Designing a minibinder for a winged helix protein

The target is a winged helix DNA-binding domain-containing protein from Micrococcales.

Target sequence: MNDDGFDPVIHPLARLRICALLDPVHHEAFATVRGLLGFTDSTLSKHIRVLIDAGYLEPTNAGRSGRRPVTLAMTRAGRESFHRHIEALNQLAGTPKETNP

Starting binder sequence: MGSKESFSELYRRMRKAYFNIALAFLQLYAEKLAEAIRTGGDGEEVESELRELIRFLVQMIRLFVKHVEELAKKEDEES

Backbone model:
């Protein structure tokens, strides 16, 4: 299933972009991610649910209401899978690894 | 000691992450183009996807700059 480094949960462009926005930071506001991606609340929430169910995002019952996540954060497992996915994408072109960019 | 990232450490980690992600998205686009050629697709769909990819990469850069500015502002307020 993960023998070439690609993750089918992360591979769809919508979820790949969500992970890309979250990976460089410890967390990010739901509204910021939604705005950058041009999603509706419901569209982003559906993708977030899939990522949570896969164990890639922290469960986001940040508000006591529990209706909408306030902040989004990747789990360690999510970052590891995303980094493998990114590395696999970068290896497709045979890109030489540059040191100290 | 070592429990908190300094501004410089966070900046370098974020810069490296954004660079690697941008490269990966460019490679993903190259693969989508190659697949479209193999299956007889035309270039209009791939060009539209390239435009969306570039827009997304610009938005990621803007988010990166916003986070750097917020961190710099917090350091000024502390001192």
């Amino acid at each position: 299933m993960n023998d070439d480094g690609f993750d089918p949960v992360i591979h769809p462009l919508a979820r790949l972009r969500i992970c890309a926005l979250l990976d460089p930071v410890h967390h990010e506001a739901f509204a910021t991610v939604r705005g950058l991606l041009g999603f509706t609340d419901s569209t982003l929430s559906k993708h977030i649910r899939v990522l949570i169910d896969a164990g890639y995002l922290e469960p986001t019952n940040a508000g006591r209401s529990g209706r909408r996540p306030v902040t989004l954060a990747m789990t360690r497992a999510g970052r590891e899978s995303f980094h493998r996915h990114i590395e696999a994408l970068n290896q497709l072109a045979g890109t030489p690894k540059e040191t100290n960019p | 000691m070592g429990s908190k990232e300094s501004f410089s450490e966070l900046y370098r980690r974020m810069r490296k992450a954004y660079f690697n992600i941008a490269l990966a998205f460019l490679q993903l686009y190259a693969e989508k183009l190659a697949e479209a050629i193999r299956t007889g697709g035309d270039g209009e769909e791939v060009e539209s996807e390239l435009r969306e990819l570039i827009r997304f990469l610009v938005q990621m850069i803007r988010l990166f700059v916003k986070h750097v500015e917020e961190l710099a502002k917090k350091e000024d307020e502390e001192s």

All structures here are modeled, and every effect on binding is a prediction drawn from them, not a measurement.

Problem 1. What does A17G/R55G, one mutation in each of two helices, do to the starting binder?

Solution. It is predicted to weaken binding greatly, so the start remains the working design. Binder A17 rests against target P24, while binder R55 has no lasting target partner. The variant cannot be placed reliably on the target. Glycine removes the methyl group at position 17 and may also loosen both helices.

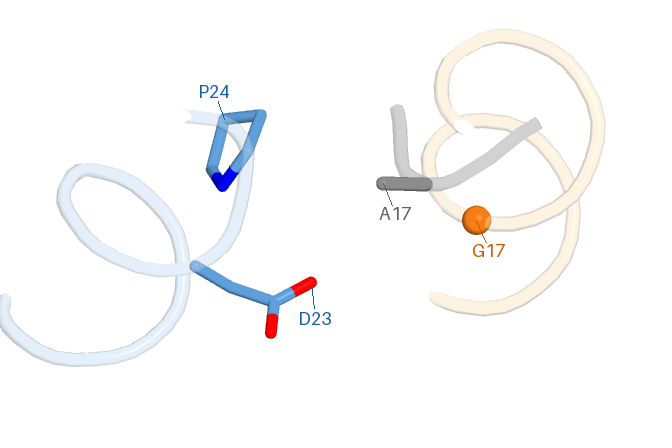
A17G near target D23 and P24, with the old side chain gray, the new one orange and target residues blue. These views use one predicted model apiece and draw its polar contacts as dashes; some don't hold up in repeat predictions, and the text doesn't count them.

Problem 2. How does the starting binder fare with N20A/Q59I?

Solution. The variant far outperforms it in silico and becomes the working design. The backbone hydrogen bond between binder position 20 and target N90 survives the switch to alanine. Where binder Q59 lies against target L36, I59 grazes target L21 and L36, and binder L53 gains contact with target L13. Alanine may steady the first helix, and isoleucine may suit the nonpolar leucines, but neither mutation is tested alone.

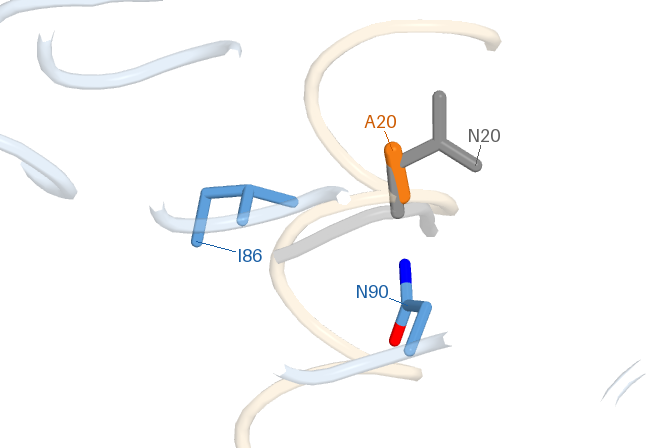
N20A beside target I86 and N90.

Problem 3. With N20A/Q59I carried forward, what follows from A20G/I21V/Q27I/I59V?

Solution. Predicted binding weakens sharply. In the working design, binder I21 nestles among target A20, P24 and F82, and binder Q27 meets target A93. No dependable complex emerges for the variant. Valine may underfill the space at position 21, and the neighboring glycine may destabilize the helix.

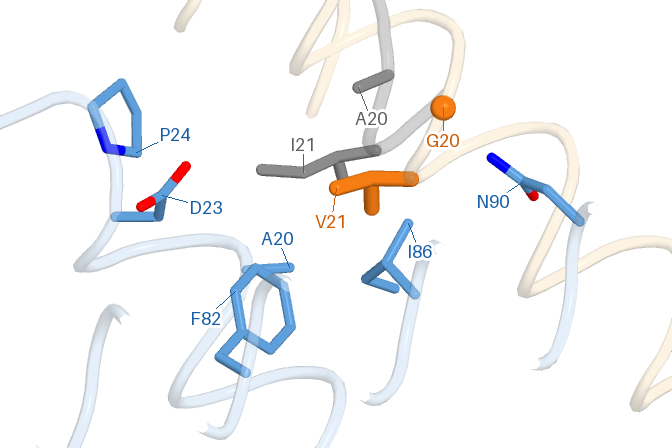
I21V and A20G with target A20, P24, F82 and N90.

Problem 4. What is the effect of H67R/A72I, late in the second helix?

Solution. The pair underperforms by a wide margin in silico. Binder H67 leans on target V25, whereas R67 hydrogen-bonds to the backbone of target P24. Binder position 72 has no regular contact either way. Binder A17 and Y18 lose target P24, and binder I21 trades target A20 for target I86. This suggests a shifted fit, with new contacts that do not repay the losses.

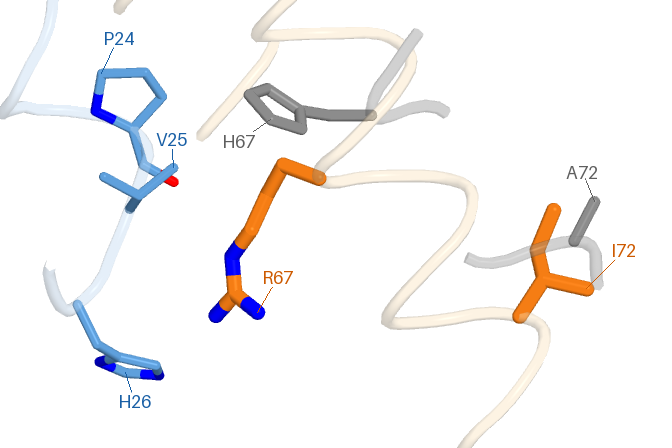
H67R and A72I, shown with target P24, V25 and H26.

Problem 5. How does A20E/I21M/L23M/F25N, all in the first helix, compare with the working design?

Solution. It is predicted to weaken binding severely, and its position on the target becomes uncertain. Binder F25 normally covers target L16, R17 and A20, close to the patch held by binder I21. Small, polar asparagine is probably a poor substitute for that ring, though the other mutations may contribute.

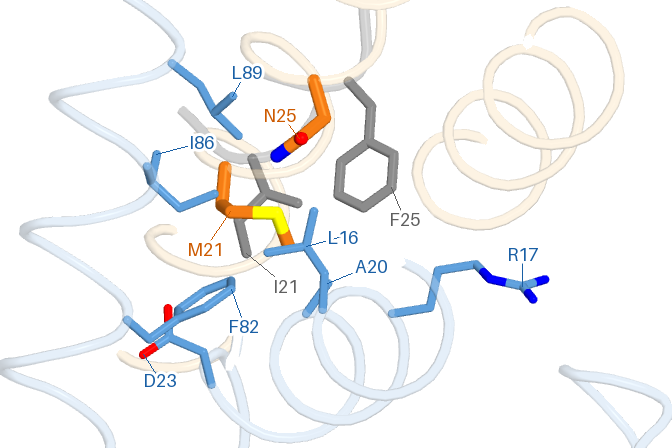
I21M and F25N laid onto the earlier design's pose, near target L16, R17, A20 and F82.

Problem 6. What happens when A17H/F64H adds a histidine to each helix?

Solution. The variant heavily underperforms in silico and has no well-defined placement. Histidine may be too bulky where binder A17 meets target P24. Binder F64 has no persistent target contact, so any cost there could come through the binder's own fold.

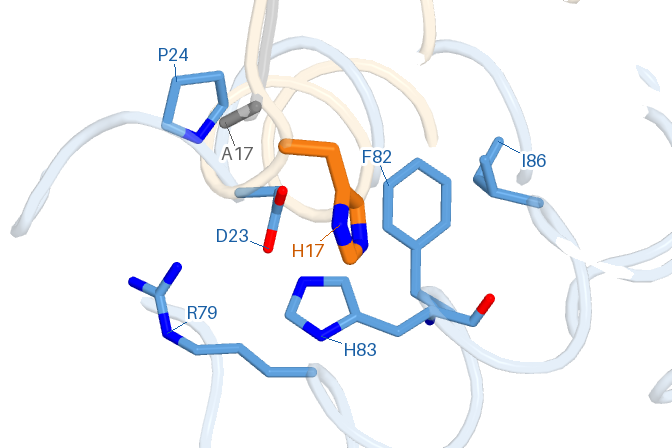
A17H superimposed on the earlier design's pose, with target D23, P24, F82 and H83.

Problem 7. Where does Y18F/Q27N leave the design?

Solution. It is predicted to weaken binding and is dropped. Binder Y18 touches target P24, but F18, lacking only the hydroxyl, does not hold that contact. Binder N27 keeps contact with target A93 and adds a hydrogen bond to target N90. Meanwhile, binder L53 and M60 lose target L13 and A20, respectively. The lost packing may outweigh the new bond.

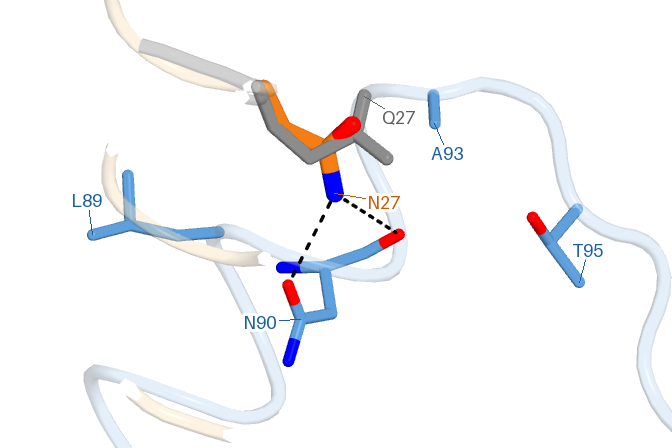
Q27N among target L89, N90, A93 and T95.

Problem 8. What does E49V/L53M do in the second helix?

Solution. It underperforms the working design in silico. Binder L53 meets target L13, a nonpolar pairing that the more flexible methionine does not maintain. Neither residue at binder position 49 engages the target consistently. Binder L23 also loses target N90, and binder F56 loses target L21, so the cost may be spread across both helices.

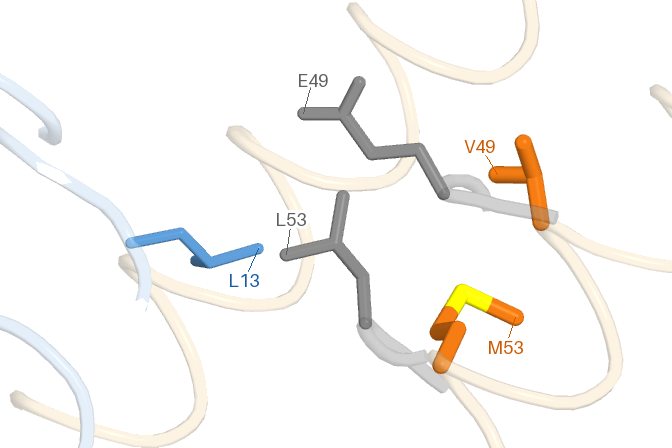
L53M and E49V, shown with target L13.

Problem 9. How does R15M/A17H turn out?

Solution. Binding is predicted to weaken greatly, and the modeled complex is unreliable. Binder R15 has no regular target partner, while binder A17 adjoins target P24. A17H has now given the same result with different companions, which points toward crowding at position 17 without proving it.

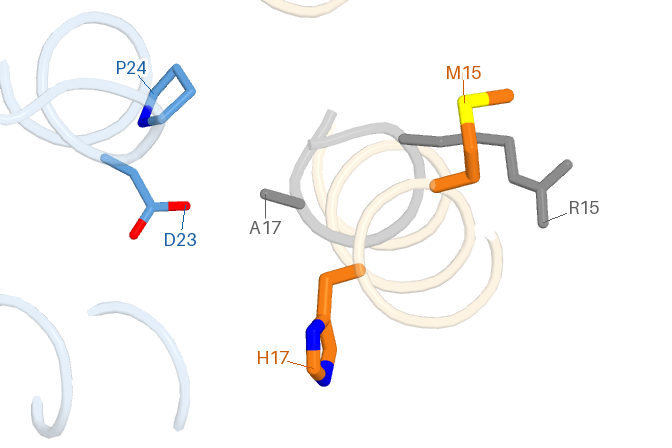
A17H and R15M, shown with target D23 and P24.

Problem 10. What comes of introducing positive side chains with F25R/E49K?

Solution. In silico, the variant underperforms badly and finds no convincing fit. Binder position 25 exchanges a ring lying across target L16, R17 and A20 for a charged group. Burying that charge beside the target's own arginine is likely to be costly. Binder E49 has no stable target contact to lose.

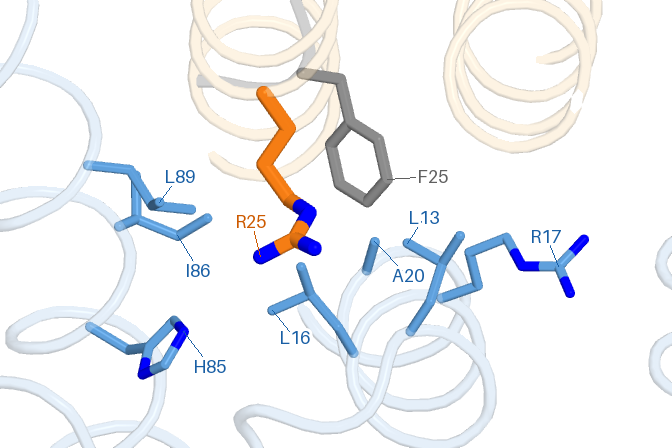
F25R overlaid on the earlier design's pose, near target L13, L16, R17 and A20.

Problem 11. How does the working design respond to I21Y/L28M/F56L/H67F?

Solution. Its predicted binding weakens steeply, leaving no trustworthy interface. Binder F56 spans target R17, A20, L21 and L37, a surface that leucine may cover poorly. Tyrosine may also crowd the site of binder I21 beside target F82. Binder L28 and H67 touch target L89 and V25, respectively, so any of the mutations could matter.

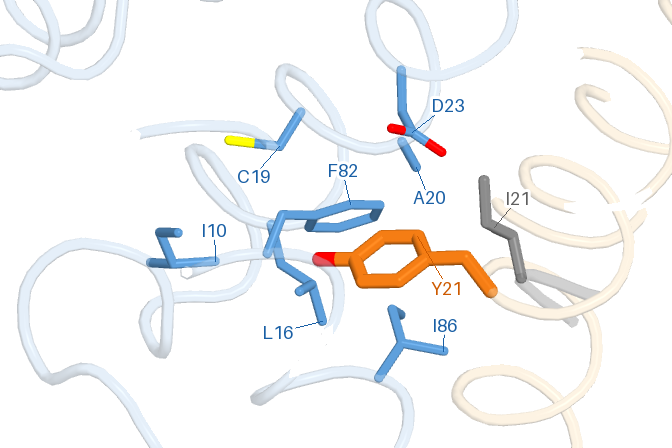
I21Y laid onto the earlier design's pose, with target L16, A20, F82 and I86.

Problem 12. What is the result of Y18V/I21L/A24Y/M60A?

Solution. The set greatly underperforms in silico and has no clear docking position. Binder A24 tucks against target I86 and L89 and shares a backbone hydrogen bond with target N90, probably leaving little room for tyrosine. The other mutations reshape side chains that meet target P24 or A20.

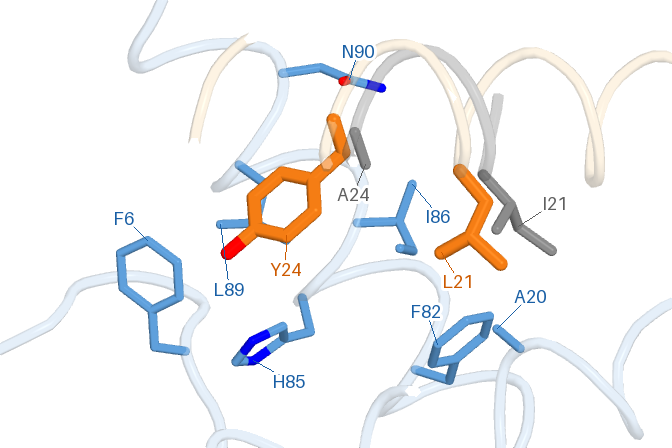
I21L and A24Y on the earlier design's pose, with target A20, F82, I86 and L89.

Problem 13. What about Y18I/A24H?

Solution. This pair is predicted to weaken binding markedly, and the arrangement of the complex is unresolved. Histidine may not fit where binder A24 approaches target I86 and L89. The ring of binder Y18 is also removed from beside target P24, so the effects cannot be separated.

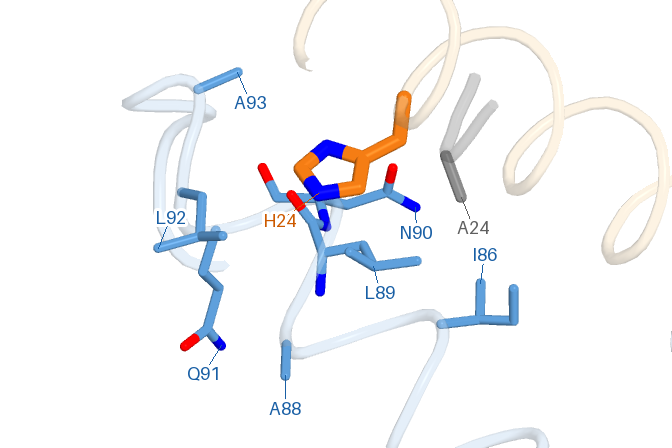
A24H superimposed on the earlier design's pose, near target I86, L89 and N90.

Problem 14. How does M14I/Y18M/A20V/L23N perform?

Solution. It falls far short of the working design in silico. Binder I14 settles against target P24, which binder M14 only skims, and binder N23 turns a packing contact with target N90 into a hydrogen bond. Binder V20 keeps the backbone bond there. However, binder positions 18 and 21 lose target P24, and binder L28 and L53 lose target L89 and L13. The local gains apparently cannot offset that lost packing.

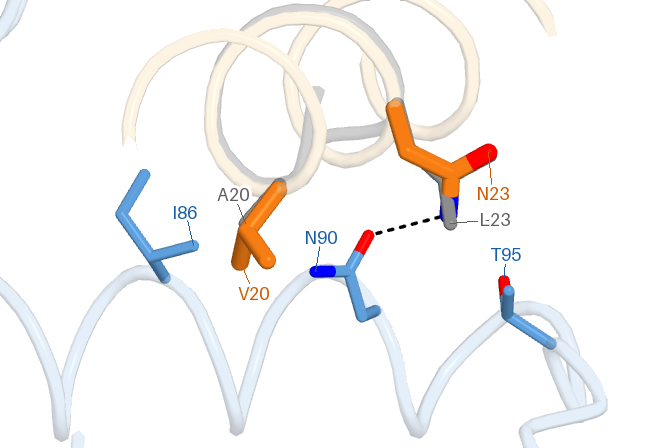
A20V and L23N with target I86, N90 and T95.

Problem 15. What does A17I/A20G/F25V/L63A do?

Solution. It is predicted to weaken binding drastically, with no credible placement on the target. The side chain facing target P24 grows, while those covering target L16, R17, A20 and L36 shrink. Crowding in one place, gaps in others and a helical glycine are all plausible causes.

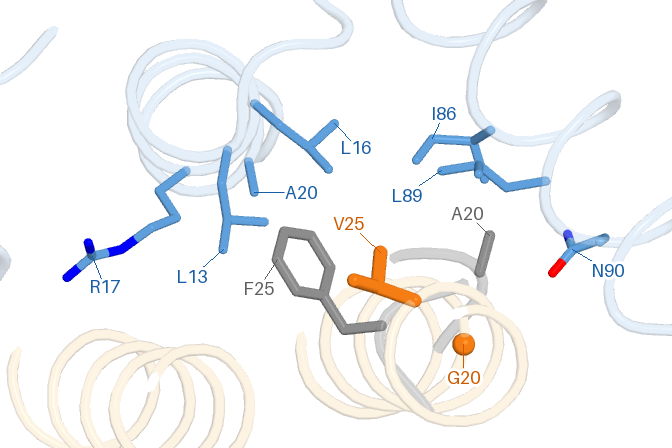
F25V and A20G with target L16, R17, A20 and N90.

Problem 16. How does M14Y/L23K compare with the working design?

Solution. It underperforms by a large margin in silico. Binder Y14 makes fuller contact with target P24 than methionine does, and binder K23 lies against target N90 just as leucine does. Binder L53 loses target L13, but these modest changes do not explain so large a drop.

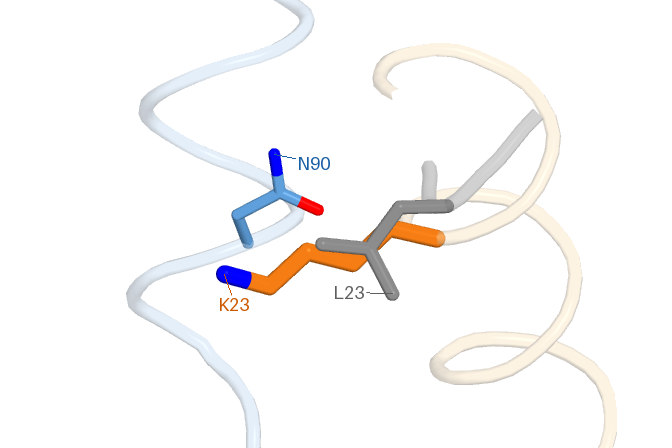
L23K beside target N90.

Problem 17. What follows from A24L/F25W/L28F/E49D?

Solution. Predicted binding weakens greatly, and the binder has no settled position. Binder A24, F25 and L28 form one face of the first helix, meeting a target surface that includes L16, I86 and L89. Enlarging them together probably overfills the interface, even though they stay hydrophobic.

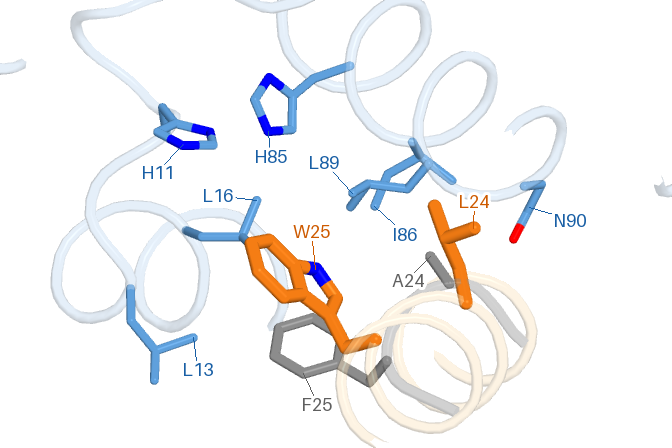
F25W and A24L overlaid on the earlier design's pose, with target L13, L16, I86 and L89.

Problem 18. What is the effect of A20N/L23S/Y29F/H67R?

Solution. It is predicted to strengthen binding and becomes the working design. Binder position 20 returns to asparagine, keeping its backbone hydrogen bond with target N90. Binder S23 replaces leucine's packing against that residue with a hydrogen bond, and binder Q27 gains one to the backbone of target A93. Binder position 29 still has no regular target contact, and binder R67 only brushes target V25 and E28.

The added polar contacts may explain the gain, though no mutation is isolated. H67R also appears in the much poorer variant of round 4, so its own contribution is unclear.

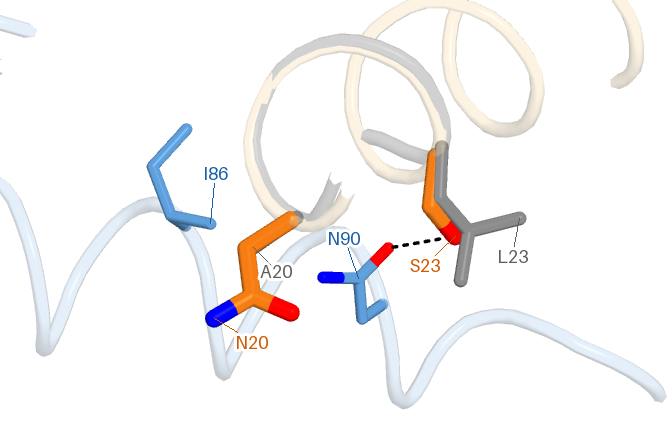
A20N and L23S beside target I86 and N90.

Problem 19. With those mutations carried forward, how does Q27R/E31R/F56V/L63F fare?

Solution. It strongly underperforms in silico and yields no reliable complex. Binder Q27 and E31 meet target A93 and L92, where long, positive arginines may fit poorly. Valine probably cannot match the broad coverage of binder F56, and phenylalanine adds bulk where binder L63 lightly touches target L21 and L36.

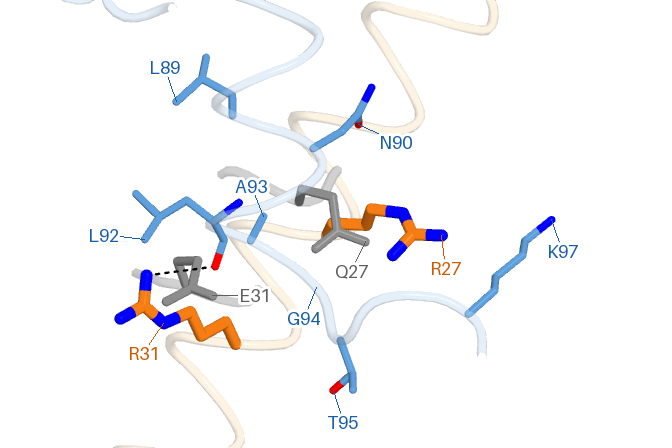
Q27R and E31R with target L89, L92, A93 and K97.

The best design overall comes from round 18 and far outperforms the start in silico, with a confidently modeled interface. Because position 20 reverts to asparagine, its net mutations are L23S/Y29F/Q59I/H67R.

Final binder sequence: MGSKESFSELYRRMRKAYFNIASAFLQLFAEKLAEAIRTGGDGEEVESELRELIRFLVIMIRLFVKRVEELAKKEDEES

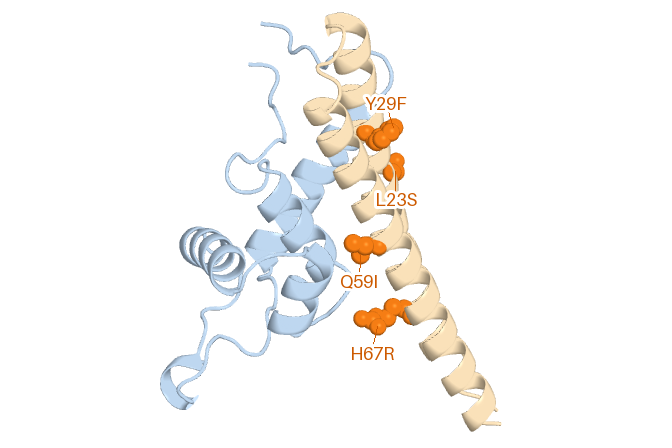
The final complex, with the target pale blue, the binder pale orange and side chains that differ from the start as orange spheres.

The predictions favor a closely fitted hydrophobic center. On the binder's first helix, that means small alanines at 17 and 24, the former against target P24 and the latter against target I86 and L89. Isoleucine at 21 fits among target A20, D23, P24 and F82, and phenylalanine at 25 covers target L16, R17 and A20. Binder Y18 and L28 extend this face to target P24 and L89. On the second helix, binder F56 supplies a broad aromatic surface over target R17, A20, L21 and L37, while nonpolar binder L53, I59 and M60 meet target L13, L36 and A20, respectively.

Around that center, the favored design makes polar contacts. Target N90 takes a hydrogen bond from binder S23 and shares backbone bonds with binder N20 and A24. Binder Q27 bonds to the backbone of target A93, and binder E52 forms a salt bridge with target R17.

Since every round combines mutations, rules for single positions remain inferences. The predictions argue against glycine in the binder's helices, bulk at 17 or 24, replacing binder I21, F25 or F56 even with other hydrophobic residues, and gaining a hydrogen bond at the expense of the surrounding nonpolar packing.